# Edits to an antibody Fv against a Rothia BetR-domain protein

The binder covers a helical surface rich in arginine and lysine, together with the C-terminal tail, on a Rothia protein containing a transcription regulator BetR N-terminal domain. All structures here are modelled, and each effect on binding comes from computation rather than experiment.

Target sequence: MYFMNTGRSISVEVGMNVRAELARSGQTIAAAATALNMSAPAFRRRLKGQVPFNVAELKEIQRITGTPFSDLVKVTEKAIAV

Starting Fv: VH: QVQLQESGPGLVKPSETLSLTCTVSGGSISSSKAYWGWIRQPPGKGLEWIGSIYYSGTTYYNPSLKSRVTISVDTSKNQFSLKMNSMTAADTAVYYCAREGQLIYRGYIVPLPIGFQYWGQGTLVTVSS VL: QSALTQPPSVSGAPGQRVAISCTGSSANIGADEYVHWYQQLPRTAPKLLIYGDSNRPSGVPDRFSGSQSGTSASLVITGLQPEDEADYFCQSYDDSLSANVFGTGTKVTVL

Folding the sequences together gives this model.
């Protein structure tokens, strides 16, 4: 299975950006899923990077978190398990 | 690094209340923004989550045990505690305290469950007349 | 108490591959709640082995791997070693119970 340069690795990065912005903005996963008109399981699949967020979904995340769109899609810092 | 240690009596009479304390070192309950849990294991059997407390004091309980369990935190002593009423022989088990792992990303604790990463050594509690 | 179902035991010779299933429901694993795995050596506390379906904490060898599909999860051990003889538990979160749930446990025996 080839994972270099796949949408899954980009999707995982975007999922982590969304998680961080939800945490920063005080939004729950349930509230965000509702705002995107999707079930919590469907939203978790996107957060896990199993399904990529589409542009409309990211725009809605931008609206509820106040995060610039560029911050949602940029390659960023490594996650640190503590 | 975070270390956890259970303390309390190893023998409890039927119908009495179990009281256990978990002392945390190498980290601060008040500053870590973490979930602190109690898990038990009857001898030779599987693990059962009893409940957890968020650093802020909010508690979460296994529905099957909720009516007789209280978990509390004392941030000044860096401890959290378990009280379980109406003990029976079925409650004989090793009791563990544990902390959920955390993921930090872009300076925030992100909502990605990591499971119970830090565990105490466990303390056997026997319920016997 | 609700539990995730695991086989009671699996066995393999050194160097072989063993797999441990963890079967849940639409309220937990099937709702895409994360699955975690713990190794418990005799007379010791459980140790986190895999978190978030497939991630290894620092210090866990890459011969341990986890996966999730549908209502089930799997832990695979390749290159089985004598020190892998232990009990293994899966864990998830059940949305309907609002509770952490553990698997029934699997004893791995190294022949």
């Amino acid at each position: 299975m080839y994972f270099m340069n796949t949408g899954r690795s980009i999707s995982v990065e975007v999922g982590m950006n969304v998680r961080a912005e939800l945490a920063r903005s005080g939004q729950t996963i349930a509230a965000a899923a509702t705002a995107l008109n999707m079930s919590a399981p469907a939203f978790r699949r996107r957060l896990k990077g199993q399904v990529p967020f589409n542009v409309a979904e990211l725009k809605e995340i931008q609206r509820i978190t106040g995060t610039p769109f560029s911050d949602l899609v940029k390659v960023t810092e490594k996650a640190i398990a503590v | 690094q975070v270390q956890l240690q259970e303390s309390g009596p190893g023998l409890v009479k039927p119908s009495e209340t179990l009281s256990l304390t978990c002392t945390v070192s190498g980290g601060s309950i008040s500053s870590s923004k973490a979930y602190w849990g109690w898990i038990r294991q009857p001898p030779g059997k599987g693990l059962e989550w009893i409940g957890s407390i968020y650093y802020s004091g909010t508690t979460y309980y296994n529905p099957s045990l909720k009516s007789r369990v209280t978990i509390s935190v004392d941030t000044s002593k860096n401890q959290f505690s378990l009280k379980m009423n109406s003990m029976t022989a079925a409650d004989t088990a090793v009791y563990y305290c544990a902390r959920e792992g955390q993921l930090i990303y872009r300076g925030y604790i992100v909502p990605l469950p990591i499971g119970f990463q830090y565990w105490g050594q466990g303390t056997l509690v026997t319920v016997s007349s | 108490q609700s539990a995730l179902t695991q086989p009671p035991s699996v066995s393999g010779a050194p160097g072989q591959r063993v797999a441990i299933s963890c079967t849940g429901s639409s309220a937990n694993i099937g709702a895409d709640e994360y699955v975690h795995w713990y190794q418990q050596l005799p007379r010791t506390a459980p140790k986190l082995l895999i978190y978030g379906d497939s991630n290894r904490p620092s210090g866990v060898p890459d011969r341990f791997s986890g996966s999730q599909s549908g209502t089930s999860a799997s832990l695979v051990i390749t290159g089985l070693q004598p020190e892998d003889e232990a009990d293994y538990f899966c864990q998830s979160y059940d949305d309907s119970l609002s509770a952490n749930v553990f698997g029934t446990g699997t004893k791995v025996t190294v022949l």

Binder residues are labelled HC (heavy chain) or LC (light chain), and unlabelled residues belong to the target. Numbering is sequential along each chain. Initially, HC CDR-H3 lies across the helix spanning M16 to R24 and pairs with the tail at I80 and V82, while the LC loops face R44, R45 and K48. Each round is made from, and compared with, the best design so far.

## Round 1: HC Y108F and LC E33Y

HC Y108F with LC E33Y is computed to be unfavorable, and the starting design stays. HC Y108 rests against R24, and LC E33 in CDR-L1 forms a salt bridge with R44. The variant has no reliable placement, but losing that charge pair is a plausible cost.

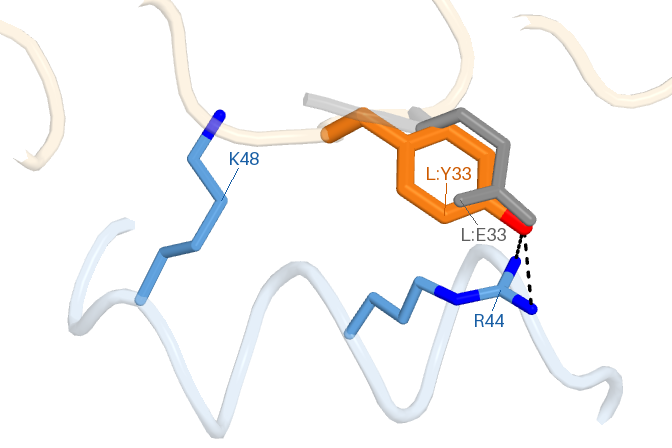
LC E33Y near R44 and K48, with the old side chain gray, the new one orange and target residues blue. Dashes in these pictures mark polar contacts in a single prediction; a bond that most other predictions lack is treated as absent in the text.

## Round 2: HC L112V and LC D32Q

These edits are predicted to be beneficial, and both are carried forward. HC V112 keeps the leucine's contact with R19. LC Q32 gives up the aspartate's salt bridges to R45 and K48, but lies against P41, R44 and R45 and hydrogen-bonds to K48. The longer, neutral side chain may fit this patch better, although the valine could also contribute.

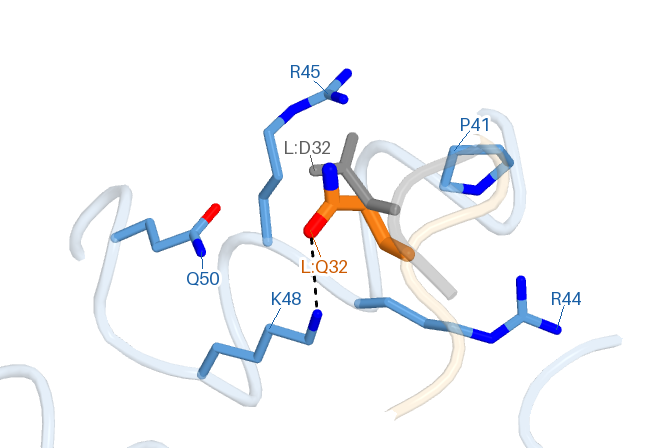
LC D32Q with P41, R44, R45, K48 and Q50.

## Round 3: HC Q117L and LC D53W

The pair is predicted to be strongly deleterious and is dropped. HC Q117 only grazes V82, whereas LC D53 in CDR-L2 forms a salt bridge with K48. No dependable complex emerges, but replacing that carboxylate with a bulky indole is the likelier problem.

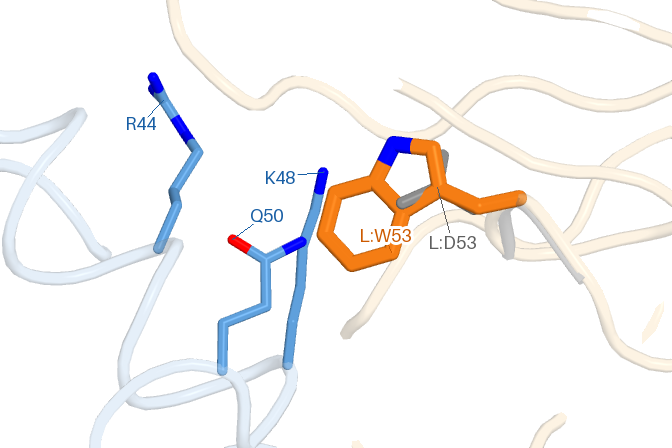
LC D53W laid onto the earlier design's pose, near R44, K48 and Q50.

## Round 4: HC L103D and LC D95Y

Together, these edits are computed to be highly unfavorable. HC L103 makes nonpolar contacts with M16 and A79, and LC D95 in CDR-L3 pairs with R44. The variant's pose is uncertain. Either a charge on a nonpolar patch or the lost salt bridge could be responsible.

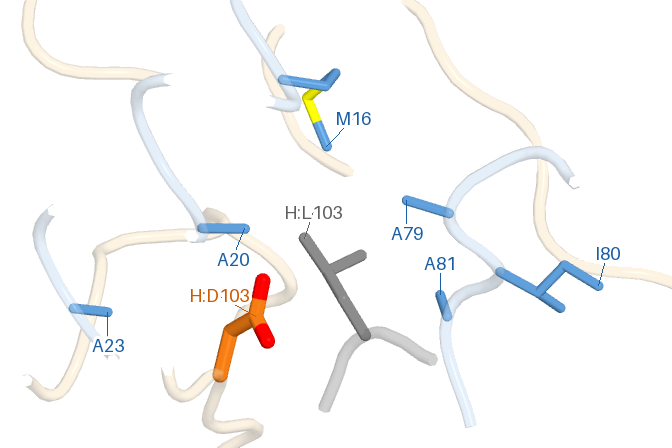
HC L103D laid onto the earlier design's pose, near M16, A79, I80 and A81.

## Round 5: HC G101E and LC Y34T

This combination is predicted to be deleterious. HC G101 lies at the fringe of V82, and the ring of LC Y34 rests against R19 and K48. The variant cannot be positioned with confidence. Threonine may be too short to replace the ring, and glutamate may constrain CDR-H3 where glycine allows flexibility.

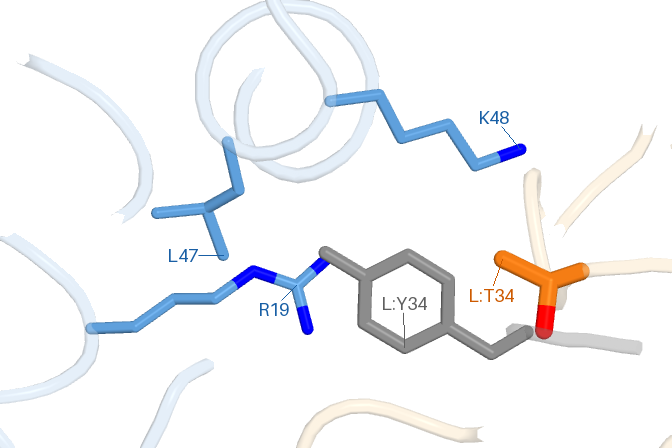
LC Y34T with R19, L47 and K48.

## Round 6: HC Y105K and LC Y51H

The predicted effect of these edits is neutral, so the round 2 design stands. HC Y105 hydrogen-bonds to N17 and touches A20. Lysine keeps the N17 bond, forms a salt bridge with E13 and reaches E77 and A79. In the framework, LC H51 meets M4, where tyrosine only brushed A81. The added contacts bring no clear net gain.

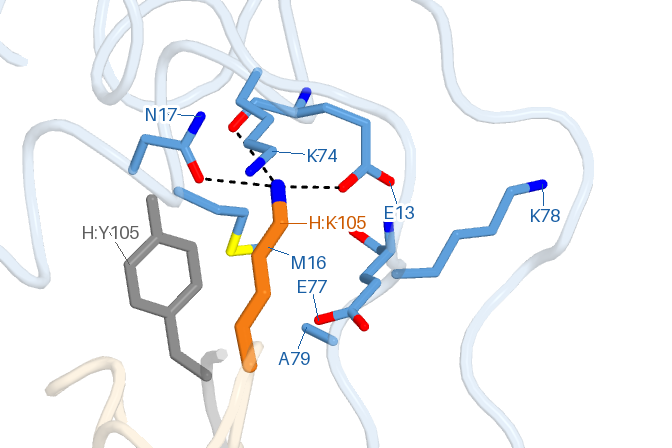
HC Y105K with E13, N17, E77 and A79.

## Round 7: HC I104F, HC V112L and LC D53W

The three edits are computed to be strongly unfavorable. Beforehand, HC I104 pairs with the I80 backbone and touches V82, HC V112 meets R19, and LC D53 bridges to K48. As in round 3, a variant carrying LC W53 has no trustworthy pose, which suggests, without isolating it, that the aspartate matters.

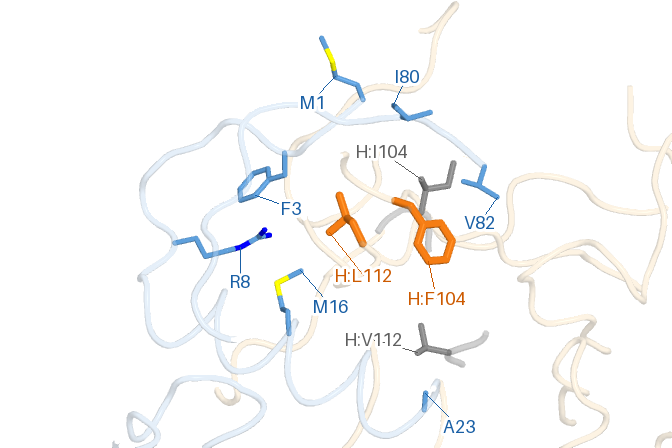
HC I104F and HC V112L, with target residues including M16, A23, I80 and V82.

## Round 8: HC Y108D and LC Y34F

These edits are predicted to be strongly beneficial and enter the best design so far. HC Y108 has no stable target contact at this stage, whereas aspartate forms a salt bridge with R24. LC F34 retains contact with R19 and K48, so the hydroxyl appears dispensable.

The pose also shifts: the backbone bonds of HC Q102 and HC I104 move from V82 and I80 to A81 and A79. The new charge pair is an attractive explanation, but it cannot be separated from this shift or from the LC edit.

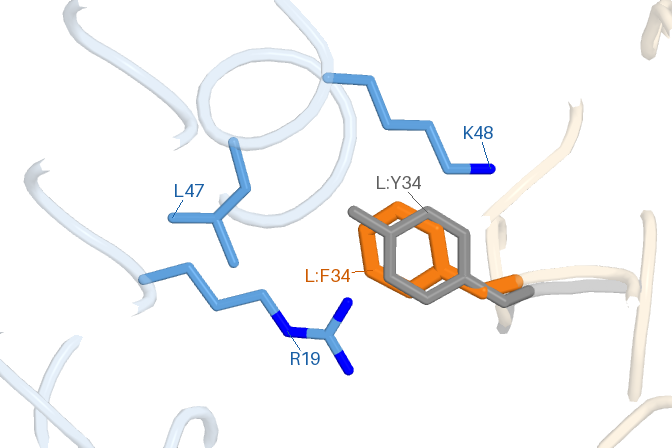
LC Y34F with R19, L47 and K48.

## Round 9: HC Y105N and LC Y51K

A strongly deleterious effect is predicted for this pair. HC Y105 now spreads across N17, A20, E21, R24, T76 and K78 and hydrogen-bonds to E21. Asparagine bonds to N17 and, through its backbone, to R24, but covers much less surface. LC K51 loses the tyrosine's contact with I80, and HC Q102 loses its backbone bond to A81. Reduced packing at both sites probably contributes.

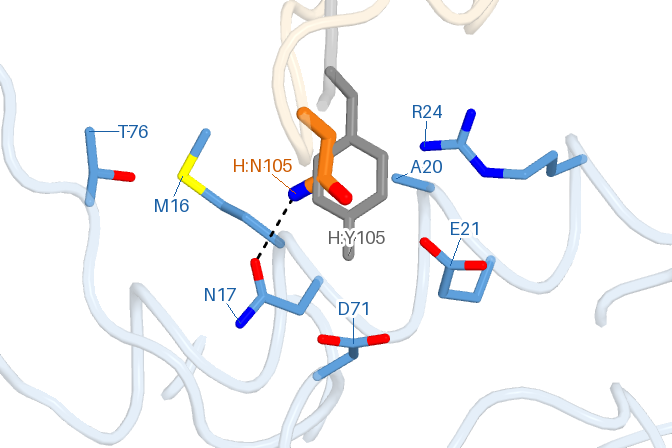
HC Y105N with N17, A20, E21, R24 and T76.

## Round 10: HC Y105V, LC Q32D and LC E33A

This set is computed to be unfavorable. HC V105 keeps A20 and gains a backbone bond to R24, but loses the ring's broad coverage. LC D32 recovers its salt bridges to R45 and K48 while releasing P41 and R44, and LC A33 forfeits the R44 salt bridge. The recovered charge pairs apparently do not offset the losses.

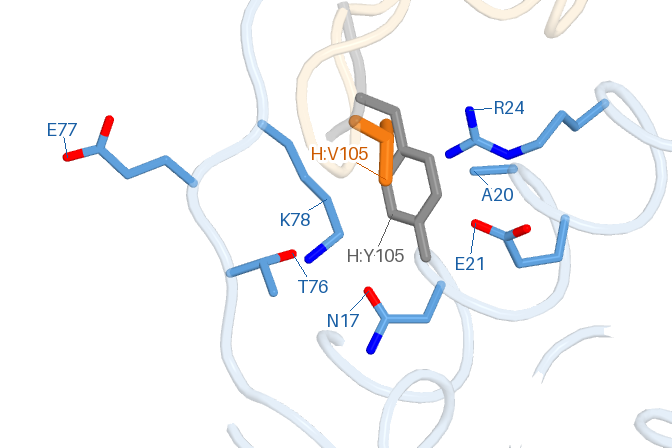
HC Y105V with N17, A20, E21, R24, T76 and K78.

## Round 11: HC I104F and HC R106W

The double edit is predicted to be highly deleterious. HC R106 forms salt bridges with E21 and D71, despite lying near the like charge of R24. Tryptophan loses these and rests against K74 and E77. As the pose shifts, HC F104 pairs with I80 instead of A79 and touches V82. The lost salt bridges are a plausible cause, though the phenylalanine may share the cost.

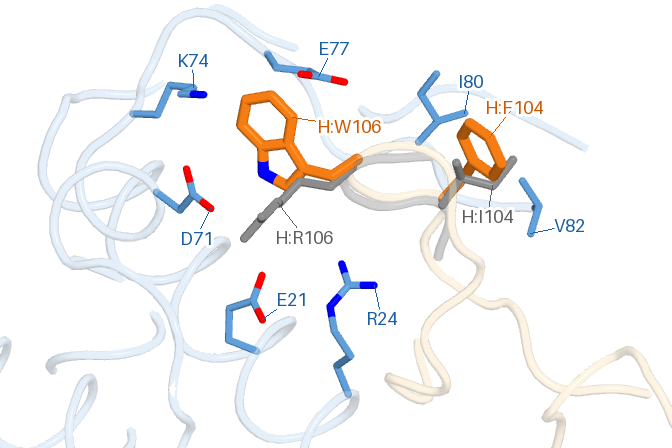
HC R106W and HC I104F with E21, D71, K74, E77, I80 and V82.

## Round 12: LC Q32G, LC F34Y and LC D95S

These edits are computed to be unfavorable, leaving the round 8 design in place. LC G32 keeps a backbone bond to K48 but has no side chain to cover P41, R44 and R45. LC S95 loses the salt bridge to R44. LC Y34 contacts R19 and K48 just as phenylalanine does, so the other edits seem the likelier causes.

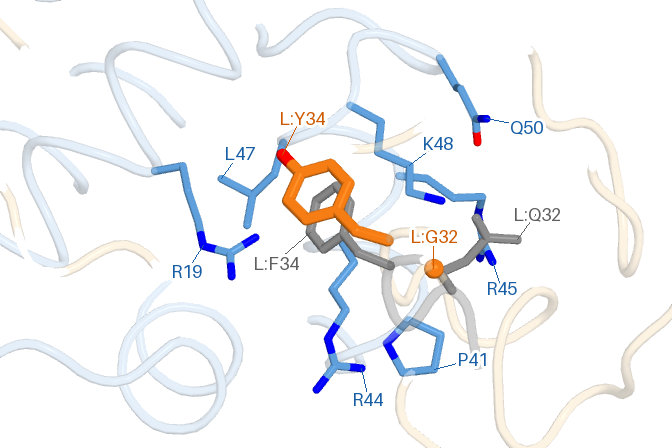
LC Q32G and LC F34Y with R19, P41, R44, R45 and K48.

## Round 13: HC I104R, HC Y118W and LC N55F

A beneficial effect is predicted, and all three edits are carried forward. LC N55 in CDR-L2 only skims R8, whereas phenylalanine lies against R8, V12 and M16. HC W118 turns a marginal contact with the tail into packing against V82. HC R104 pairs with the I80 backbone instead of A79 and touches V82, while HC Q102 again pairs with V82.

The arginine makes no salt bridge, and similar backbone pairing appears in round 11 without a net benefit. The added aromatic packing is therefore a reasonable, though unisolated, explanation.

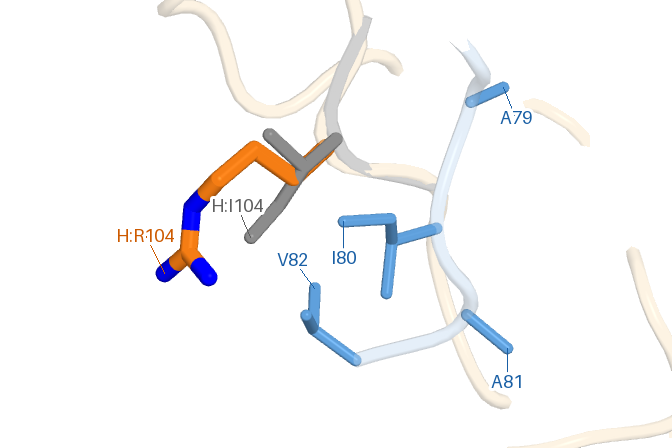
HC I104R with A79, I80, A81 and V82.

## Round 14: HC Q102Y and HC L103M

Both edits together are computed to be strongly unfavorable. HC Y102 loses the glutamine's backbone pairing with V82 and only brushes I80 and A81. HC M103 contacts I80 instead of A79. Although the lost pairing involves the main chain, the new side chains may disturb how the loop aligns with the tail.

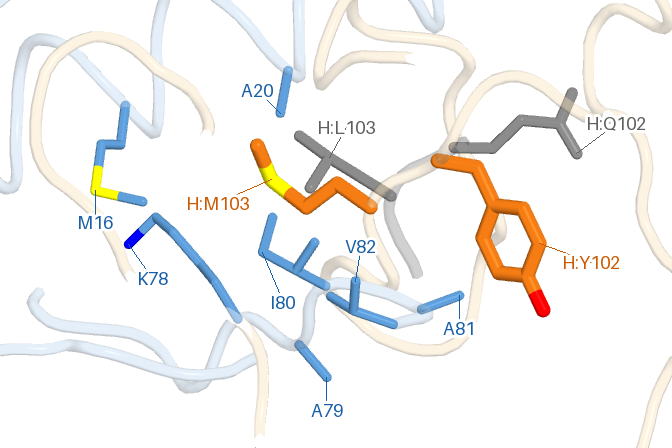
HC L103M and HC Q102Y with A79, I80, A81 and V82.

## Round 15: HC R104D and LC E33W

This pair is predicted to be strongly deleterious, and no reliable complex results. Aspartate may suit the nonpolar surroundings of I80 and V82 less well than the long arginine side chain. LC W33 also removes the salt bridge to R44, as the other replacements of LC E33 do.

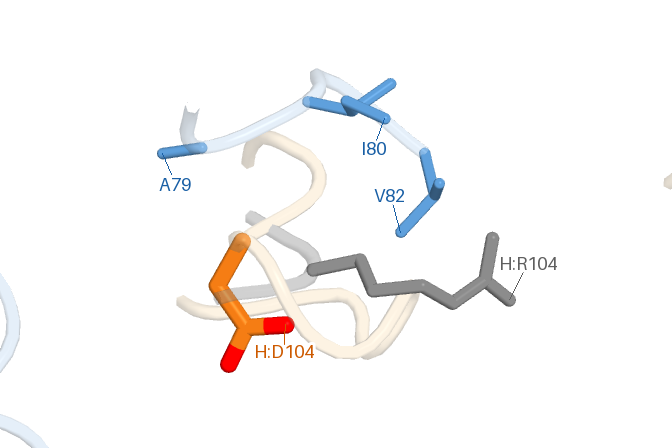
HC R104D laid onto the earlier design's pose, near A79, I80 and V82.

## Round 16: HC V110A, LC A31T and LC F34A

The computed effect of these edits is highly unfavorable. HC V110 sits against A20 and R24, the LC A31 backbone bonds to R44, and LC F34 lies against R19, R44 and K48. The variant's placement is unresolved, but the alanines probably remove useful packing, echoing the loss of the LC ring in round 5.

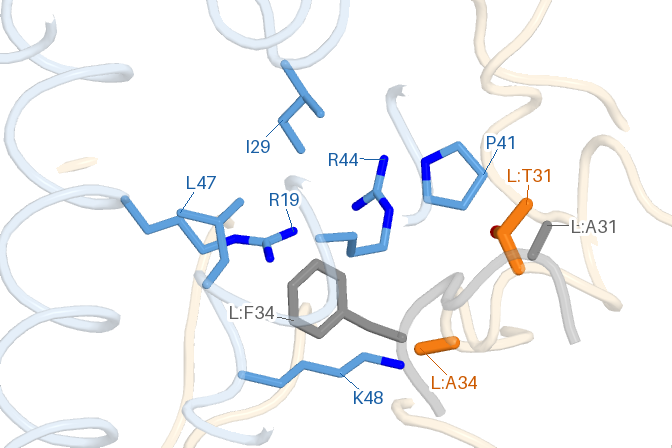
LC F34A and LC A31T with R19, P41, R44 and K48.

## Round 17: HC P111V and LC A31E

These edits are predicted to be strongly deleterious. LC E31 keeps the backbone bond to R44 and adds a salt bridge. However, HC V111 loses the proline's contact with A23, the pose shifts, and HC Y105 leaves A20 and E21 for E13 and N17. Proline may hold CDR-H3 in a shape that matters more than the extra charge pair.

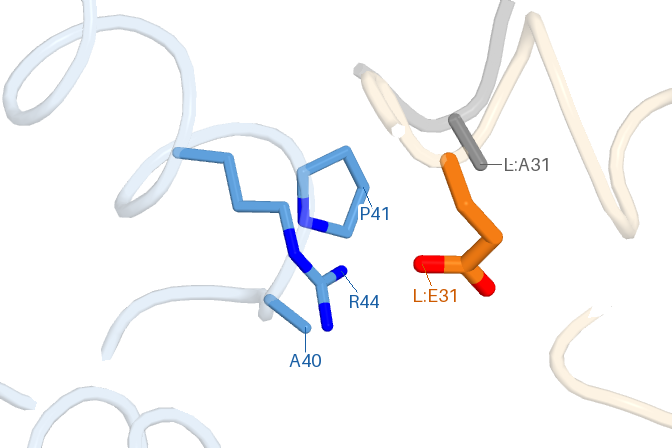
LC A31E with A40, P41 and R44.

## The resulting design

The round 13 design is the overall best. It is computed to be far more favorable than the start and has a confidently predicted interface. It carries HC I104R, Y108D, L112V and Y118W, and LC D32Q, Y34F and N55F.

Final Fv: VH: QVQLQESGPGLVKPSETLSLTCTVSGGSISSSKAYWGWIRQPPGKGLEWIGSIYYSGTTYYNPSLKSRVTISVDTSKNQFSLKMNSMTAADTAVYYCAREGQLRYRGDIVPVPIGFQWWGQGTLVTVSS VL: QSALTQPPSVSGAPGQRVAISCTGSSANIGAQEFVHWYQQLPRTAPKLLIYGDSFRPSGVPDRFSGSQSGTSASLVITGLQPEDEADYFCQSYDDSLSANVFGTGTKVTVL

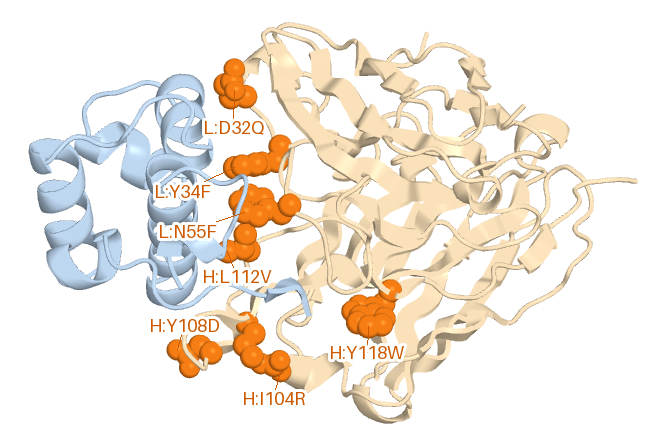
The whole final complex, with the target pale blue, the binder pale orange and side chains that differ from the start as orange spheres.

## What the predictions favor

Because edits come in groups, preferences at single positions remain inferences. On the basic surface, the predictions favor carboxylates at HC 108 facing R24, LC 33 and LC 95 facing R44, and LC 53 facing K48. They also favor neutral packing, from glutamine at LC 32 and an aromatic ring at LC 34.

Along the helix bearing A20, they favor broad coverage by HC Y105, although lysine appears tolerated in an earlier pose. Arginine suits HC 106 near D71, while HC V110, HC P111 and HC V112 supply compact nonpolar contacts. At the tail, the favored arrangement pairs the backbones of HC Q102 and HC R104 with V82 and I80, with HC L103 against A79 and HC W118 against V82. LC F55 extends the interface over R8, V12 and M16.

The predictions argue against replacing the LC 33, 53 or 95 carboxylates, shrinking the rings at LC 34 or HC 105, placing aspartate at HC 103 or 104, and disturbing the shape of CDR-H3. An added salt bridge is not reliably favored when packing is lost alongside it.